# Shaping a minibinder against RNA polymerase subunit Rpo4

The target is Rpo4, a subunit of the DNA-directed RNA polymerase of Thermoprotei archaea; the sequence used here may cover just one domain. Its binding site combines an exposed strand with a largely hydrophobic helical surface.

Target sequence: MSSTTVLKALEEKQLSNSEAYAILRSVVEKTREETGTVSLLLSRVLEYLEKNHRIPPEKAGELRAFLESKGLKEETIVILMNICPSTLDELRYLMELEEKLPEQGVLEEILSTLSKYCVSESPG

Starting minibinder, 71 residues: GLRVREVNLANDDGVEKVVEFAMPPTDDPDAPLLVVVFPDPSLTPERKRRLVDALEDQLIRAGENFEIVVQ

Co-folded model of the target and the binder:
Amino acid sequence: MSSTTVLKALEEKQLSNSEAYAILRSVVEKTREETGTVSLLLSRVLEYLEKNHRIPPEKAGELRAFLESKGLKEETIVILMNICPSTLDELRYLMELEEKLPEQGVLEEILSTLSKYCVSESPG
Amino acid sequence: GLRVREVNLANDDGVEKVVEFAMPPTDDPDAPLLVVVFPDPSLTPERKRRLVDALEDQLIRAGENFEIVVQ
């Protein structure tokens, strides 16, 4: 019965796959340079993120800030960044957690902006 | 799918940022469901070990299926 040290989660931030990829890529690169090896588990997570992000990692922060400026909930922002909807119907569907949908013009602005940041999936 | 969050963990010694990966279920029952990464390379080995020990103890008590990855 050792003494208890309590870790409390204070601030939490949900990350899109692109944001997570940027962080993990940096960790893996640093580790490989320092030790020459990276755990198989980290390598598999990195491979998943590489294949499952739609936004260039270096631009993810800009897109997140834009979506935040529209007053969207964090969960909605992450969903939009991961899914990259291409139609208004998809966009509206993905906003079901919002208490009030943005006006039509704002929805069109969001969709237009997503189309600029979201790239076609390119394995490899 | 995979869910990721960046979390500030606090204890008596201060606050450290970690990245938590909630892994999707797989066919492998031994695969962890929660993976925790310490992304800050400036943590000293001693401080990192203390944080890892505290986190492991807490996750074990919670009955979590986890792996902590320390780089």

The binder's first strand pairs with the target backbone from K8 to L15. Its other strands lie against target helix residues including L24, V27, L41, L42 and V45, while its helix covers target L7.

All structures here are computer models, and every binding outcome is a prediction drawn from them, with nothing measured. Each variant is made from and compared with the working design, the best one so far. Replacement positions always refer to the binder.

## 1. Positions 9 and 71

This variant changes L to M at position 9 and Q to F at position 71. Binder L9 rests on target A9, and Q71 on target L42. The pair is predicted to be harmless but brings no gain, so the starting design stays.

M9 now touches target L7, while F71 spreads over target S39, L41 and L42. A broader contact does not automatically make a better design.

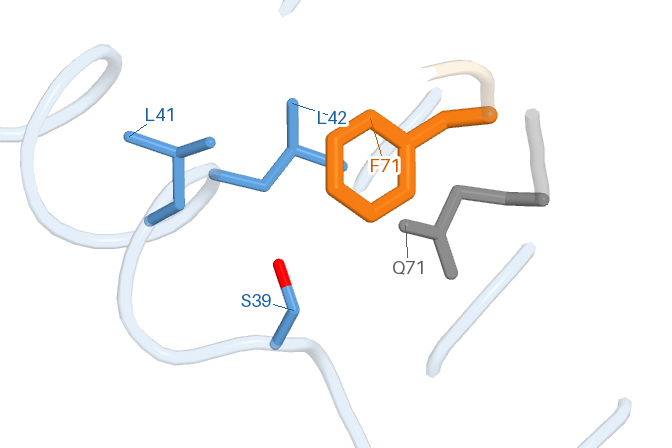
Q to F at position 71 near target S39, L41 and L42, with the old binder overlaid on the new pose (old side chain gray, new orange, target residues blue). Throughout, dashed lines are the polar contacts of just the one model drawn; the discussion ignores those that don't recur across predictions.

## 2. Positions 6 and 10

The replacements are E to W at position 6 and A to Q at position 10. The old residues form backbone hydrogen bonds with target K13 and K8 and touch target L15 and L10, respectively. The variant underperforms in silico and is set aside.

Those contacts survive, and W6 adds packing against target K13, so the contacts do not explain the decline.

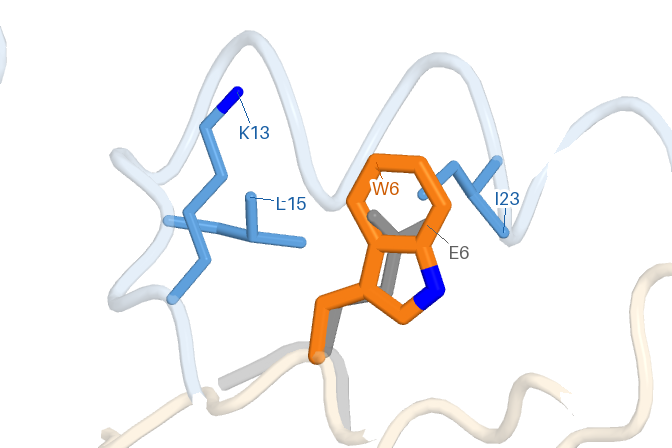
E to W at position 6, beside target K13, L15 and I23.

## 3. Positions 9 and 71

Next come L to D at position 9 and Q to L at position 71, whose original residues touch target A9 and L42, respectively. Together they are predicted to be very damaging and are dropped.

The model cannot place the binder reliably. Aspartate is a plausible cause, being charged and poorly suited to strands, but its effect is not isolated.

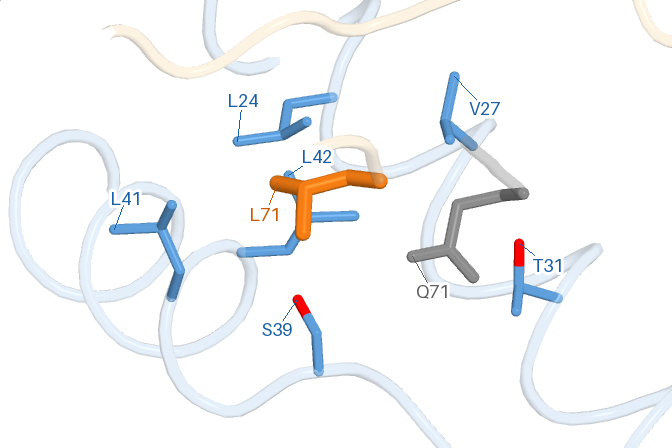
Q to L at position 71, overlaid on the earlier pose near target V27, L41 and L42.

## 4. Positions 6, 35 and 71

This variant combines E to P at position 6, V to R at position 35 and Q to R at position 71. Binder E6 pairs with target K13, while V35 and Q71 meet target L41 and L42. The combination is expected to hurt badly and is rejected.

No dependable arrangement emerges. Proline lacks the amide hydrogen used in strand pairing, and arginine is a poor partner for leucines; either could contribute.

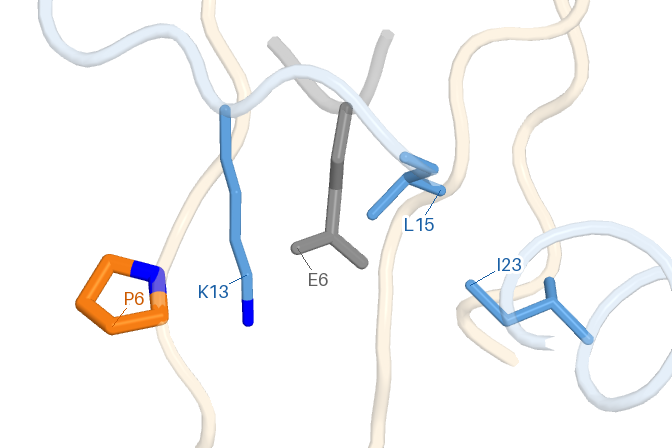
E to P at position 6, overlaid on the earlier pose beside target K13 and L15.

## 5. Positions 2, 9 and 61

The changes are L to I at position 2, L to E at position 9 and R to E at position 61. Binder L2 lies against target Y48 and L49, L9 meets target A9, and R61 grazes target T4. By the model, this variant is less likely to bind, and it is not kept.

I2 only brushes target N17, and neither glutamate holds a lasting contact. Lost hydrophobic packing is a likely reason.

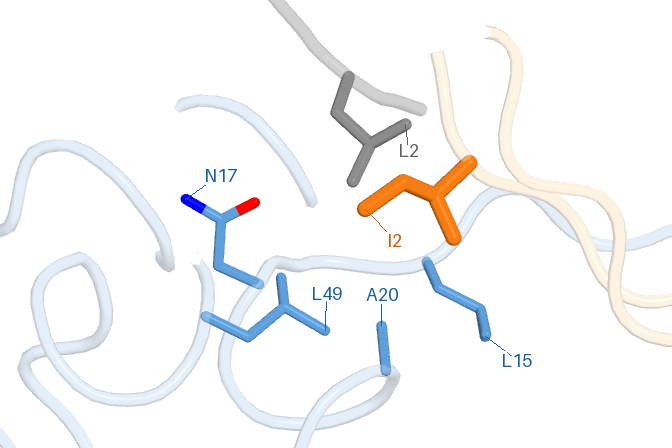
L to I at position 2 near target N17 and L49, with the old binder overlaid on the new pose.

## 6. Positions 12, 46 and 69

Here the replacements are D to G at position 12, E to A at position 46 and V to I at position 69. Only V69, on the fourth strand, has a steady partner, target L42. The variant strongly outperforms in silico and becomes the working design.

I69 reaches both target V27 and L42, so its extra carbon may fill hydrophobic space. Binder L2 gains a backbone hydrogen bond to target Y48 and binder F21 reaches target L49, though some packing elsewhere is lost. G12 and A46 make no steady contact but might favor the binder's loop and helix. No single replacement can take the credit.

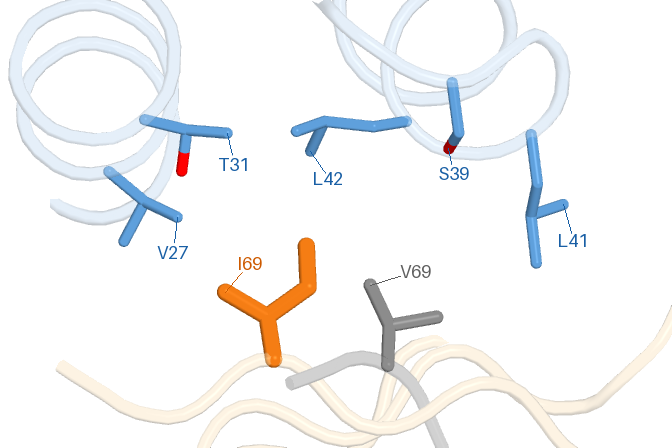
V to I at position 69, with target V27, L41 and L42.

## 7. Positions 3, 33 and 50

This variant carries R to L at position 3, L to Q at position 33 and R to T at position 50. The old residues only skim target Q14, L41 and T5, respectively. The set is predicted to be very harmful and is discarded.

L3 settles against target Q14, but Q33 and T50 have no steady partners. Binder L2 loses its hydrogen bond to target Y48, and binder L9 and F21 lose target L7 and L49. Peripheral replacements may thus disturb more central contacts.

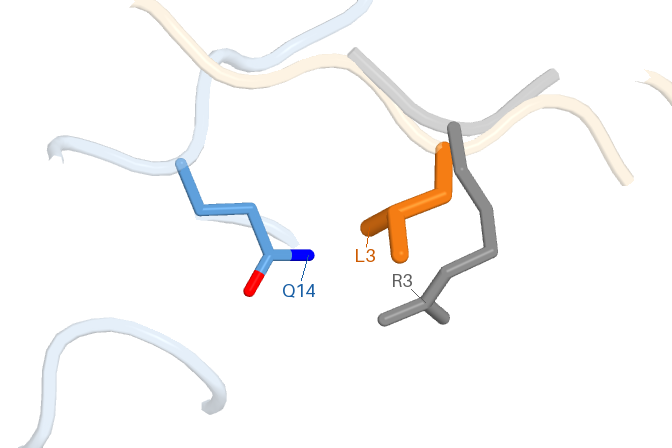
R to L at position 3, next to target Q14.

## 8. Positions 7 and 8

Two strand neighbors change: V to R at position 7 and N to R at position 8. V7 touches target A9 and E12, while N8 pairs with the backbone of target L10 and E11. The replacements are expected to hurt, so the working design stands.

R8 forms a salt bridge with target E11, but R7 gives up target A9, and the hydrogen bond to target Y48 disappears. The charge pairing apparently fails to offset these losses.

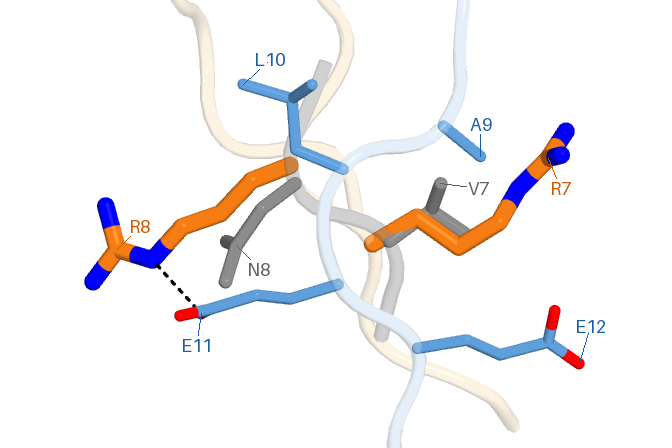
V to R at position 7 and N to R at position 8, along target A9 to E12.

## 9. Positions 28, 58 and 69

The replacements are D to E at position 28, Q to F at position 58 and I to L at position 69. D28 forms a salt bridge with target R44, Q58 hydrogen-bonds to the backbone of target L7, and I69 spans target V27 and L42. The variant is far less likely to bind, by the model, and is dropped.

All those contacts vanish, and L69 merely grazes target L41. Phenylalanine cannot supply glutamine's side-chain hydrogen bond, and even the conservative replacements may spoil a close fit.

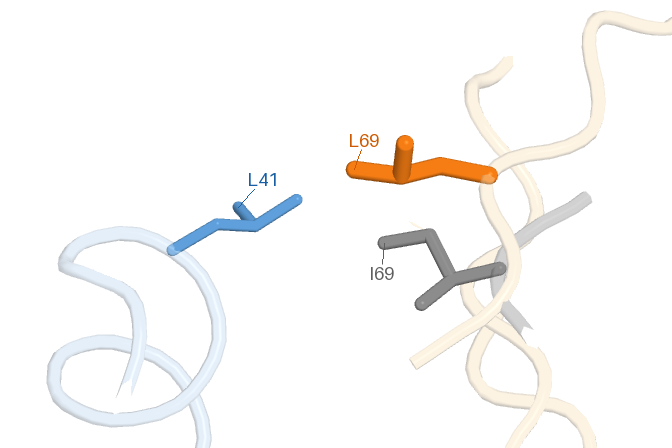
I to L at position 69 near target L41, with the old binder overlaid on the new pose.

## 10. Positions 8 and 33

This variant changes N to H at position 8 and L to Y at position 33. Besides its strand pairing, N8 hydrogen-bonds to target E11; L33 lightly touches target L41. The pair is predicted to be highly damaging and is not retained.

The binder's placement becomes uncertain. The larger rings may fit poorly, but there are no reliable contacts to confirm this.

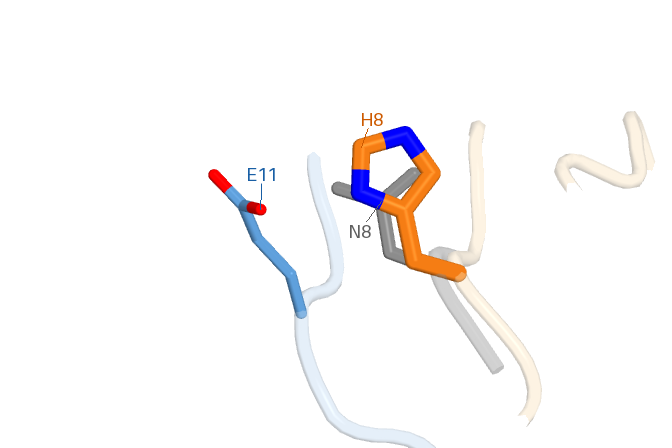
N to H at position 8, beside target E11.

## 11. Positions 3, 4 and 15

Next are R to N at position 3, V to M at position 4 and V to Y at position 15. R3 brushes target Q14, V4 sits against target L15 and A20, and binder V15 meets target L10. In silico the variant underperforms by a wide margin and is set aside.

The binder shifts. M4 keeps its backbone pairing but trades packing on target L15 for L49, which binder L2 loses, while binder F21 leaves target L24. The longer methionine may crowd its neighbors.

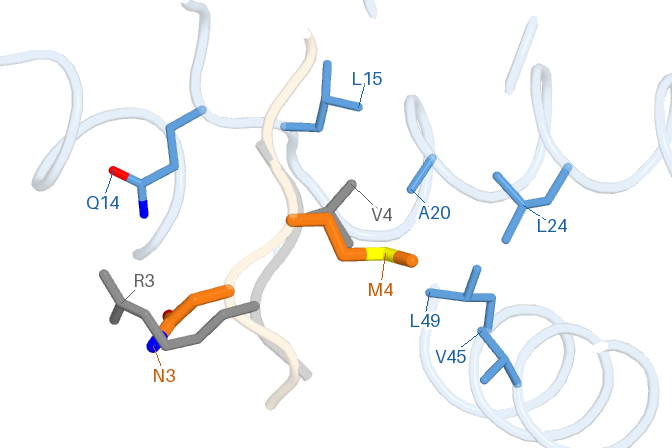
V to M at position 4 and R to N at position 3, with target Q14, L15, A20 and L49.

## 12. Positions 9, 10 and 54

The changes are L to E at position 9, A to W at position 10 and A to Y at position 54. Binder L9 touches target L7 and A9, A10 pairs with target K8, and A54 meets target T5 and L7. They are predicted to be harmful and are not kept.

The strand pairing rearranges: E9 replaces binder N8 as the backbone partner of target L10 and approaches the like-charged target E11. W10 moves onto target L7, and Y54 has no steady contact. Small side chains may suit positions 10 and 54 better.

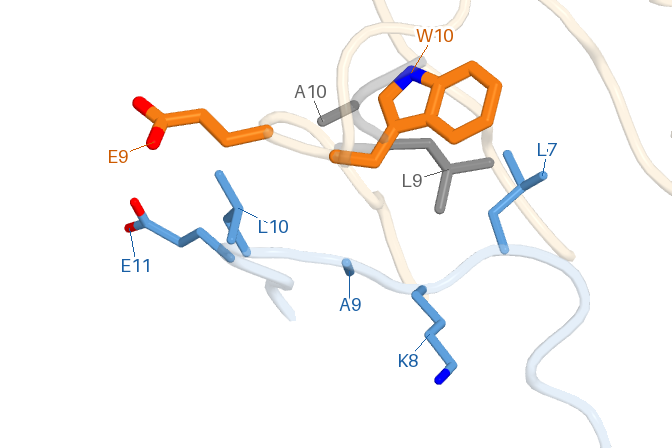
A to W at position 10 and L to E at position 9, along target L7 to E11.

## 13. Positions 15, 19 and 21

The second strand receives V to Y at position 15, V to G at position 19 and F to Y at position 21. V15 touches target L10, V19 skims target L15 and I23, and F21 nestles among target L24, V45 and L49. This set is expected to hurt severely and is rejected.

The model finds no convincing complex. Glycine may loosen the sheet, and Y21 would bring a hydroxyl into a nonpolar patch.

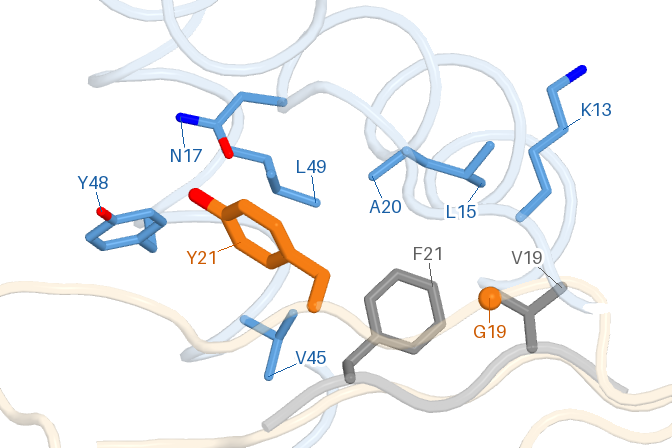
F to Y at position 21 and V to G at position 19, overlaid on the earlier pose near target L15, V45 and L49.

## 14. Positions 8 and 22

This variant changes N to E at position 8 and A to N at position 22. N8 hydrogen-bonds with target L10 and E11, whereas A22 has no regular partner. The pair is predicted to be advantageous, and both replacements enter the working design.

E8 keeps the backbone pairing and leans on target L10, despite the nearby negative charge of target E11. Binder N11 gains a hydrogen bond to the backbone of target T5, and binder R5 adds packing on target E12. A better-seated first strand may explain the gain, although N22, still without steady contact, could act indirectly.

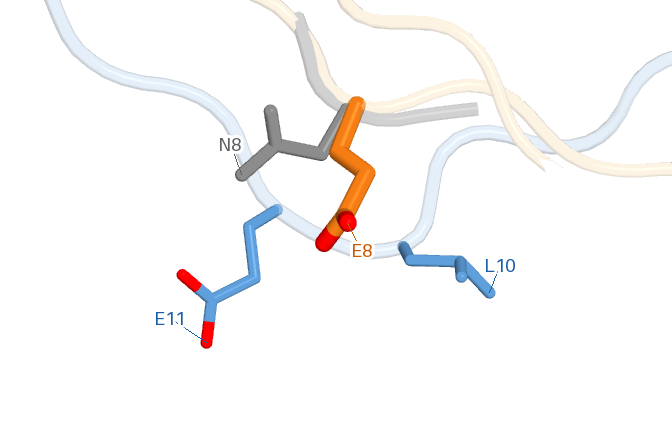
N to E at position 8, with target L10 and E11.

## 15. Positions 8 and 67

The replacements are E to L at position 8 and E to R at position 67. E8 pairs with target L10 and E11; E67 hydrogen-bonds to target S39 and rests on target L41. By the model, binding becomes much less likely, so neither is adopted.

L8 preserves the pairing, but R67 disengages, the binder shifts, and the hydrogen bonds to target Y48 and T5 are lost. Reversing the charge at position 67 may remove an anchor.

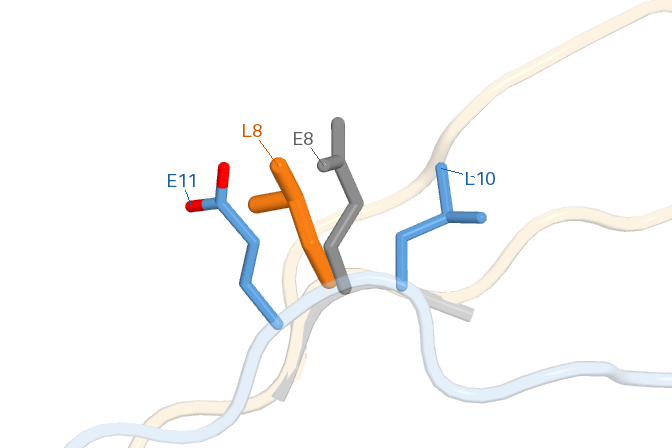
E to L at position 8, with target L10 and E11.

## 16. Positions 11, 36 and 67

Three side chains shorten: N to S at position 11, V to A at position 36 and E to S at position 67. N11 engages target T5 and L7, V36 touches target V27, and E67 meets target S39 and L41. The variant underperforms sharply in silico and is discarded.

No trustworthy placement remains, perhaps because the shorter residues cannot reach their partners.

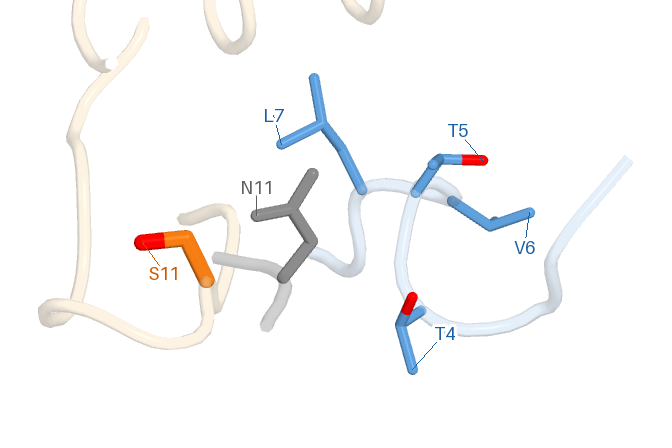
N to S at position 11, overlaid on the earlier pose along target T4 to L7.

## 17. Positions 5 and 9

This variant pairs R to K at position 5 with L to E at position 9. R5 forms a salt bridge with target E12, and L9 lies against target L7 and A9. The result is predicted to be very harmful, leaving the working design unchanged.

The model does not settle on a binding mode. Lysine keeps the positive charge, so suspicion falls on E9. Every variant with an acid there fares worse, though always alongside other replacements.

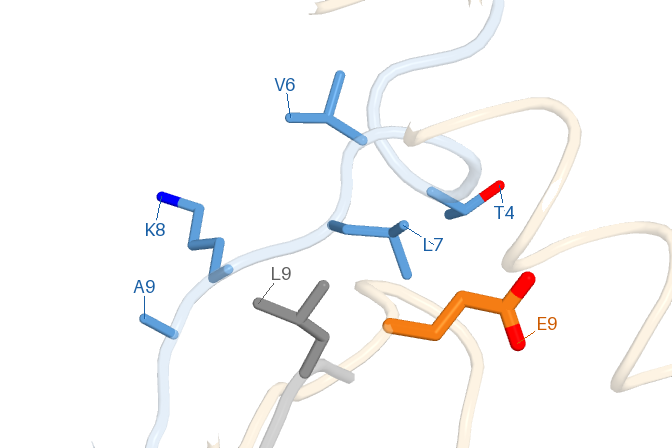
L to E at position 9, overlaid on the earlier pose near target L7 and A9.

## 18. Positions 16 and 34

The changes are E to F at position 16 and L to F at position 34. E16 grazes target L7, while L34 sits among target L41, L42 and V45. The pair is predicted to be tolerated, without clear benefit, and is not carried forward.

F16 rests on target L7, and F34 keeps the leucine's partners. Lost hydrogen bonds to target Y48 and T5 may cancel the added packing.

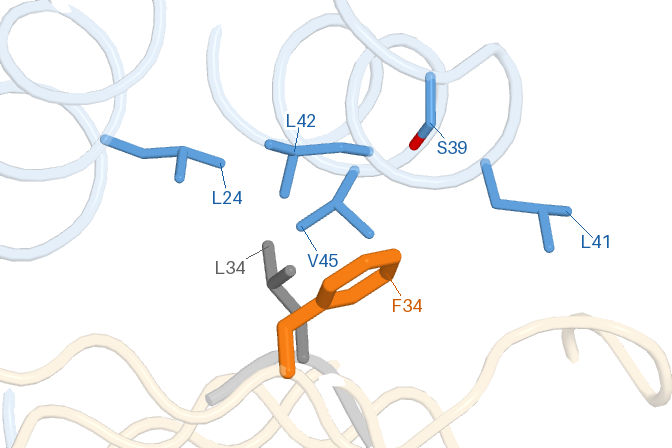
L to F at position 34, among target L41, L42 and V45.

## What the predictions favor for Rpo4

The best design is variant 14, which by the model is far more likely to bind than the start. It carries G12, A46 and I69 from variant 6, plus E8 and N22. Its interface is modeled with confidence and includes a backbone hydrogen bond between binder G12 and target T4.

Final sequence: GLRVREVELANGDGVEKVVEFNMPPTDDPDAPLLVVVFPDPSLTPARKRRLVDALEDQLIRAGENFEIIVQ

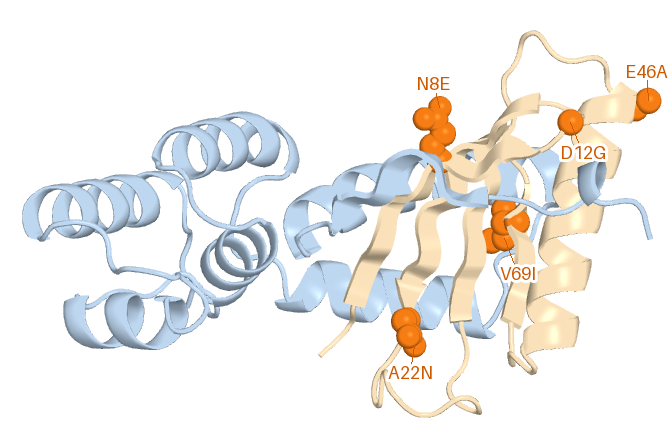
The final complex, with the target pale blue, the binder pale orange and side chains that differ from the start as orange spheres.

The predictions favor a first strand that stays paired with target K8 to L15. On the binder, this goes with compact residues at positions 4 and 10, leucine or methionine at 9, and arginine at 5 facing target E12. Glutamate is accommodated at 8, so charge matching alone is a poor guide there.

Against the target helices, they favor fitted hydrophobic side chains: binder L2, F21, V36 and I69, with leucine or phenylalanine at 34. Polar binder residues N11, Q58 and E67 supply hydrogen bonds to target T5, L7 and S39, respectively.

Because replacements always come in groups, these individual preferences remain inferences. With that caution, the predictions argue against proline or glycine within the binder's strands, an acid at position 9, bulky residues at 4, 10 or 54, and replacements that remove the hydrogen bonds at 11, 58 and 67.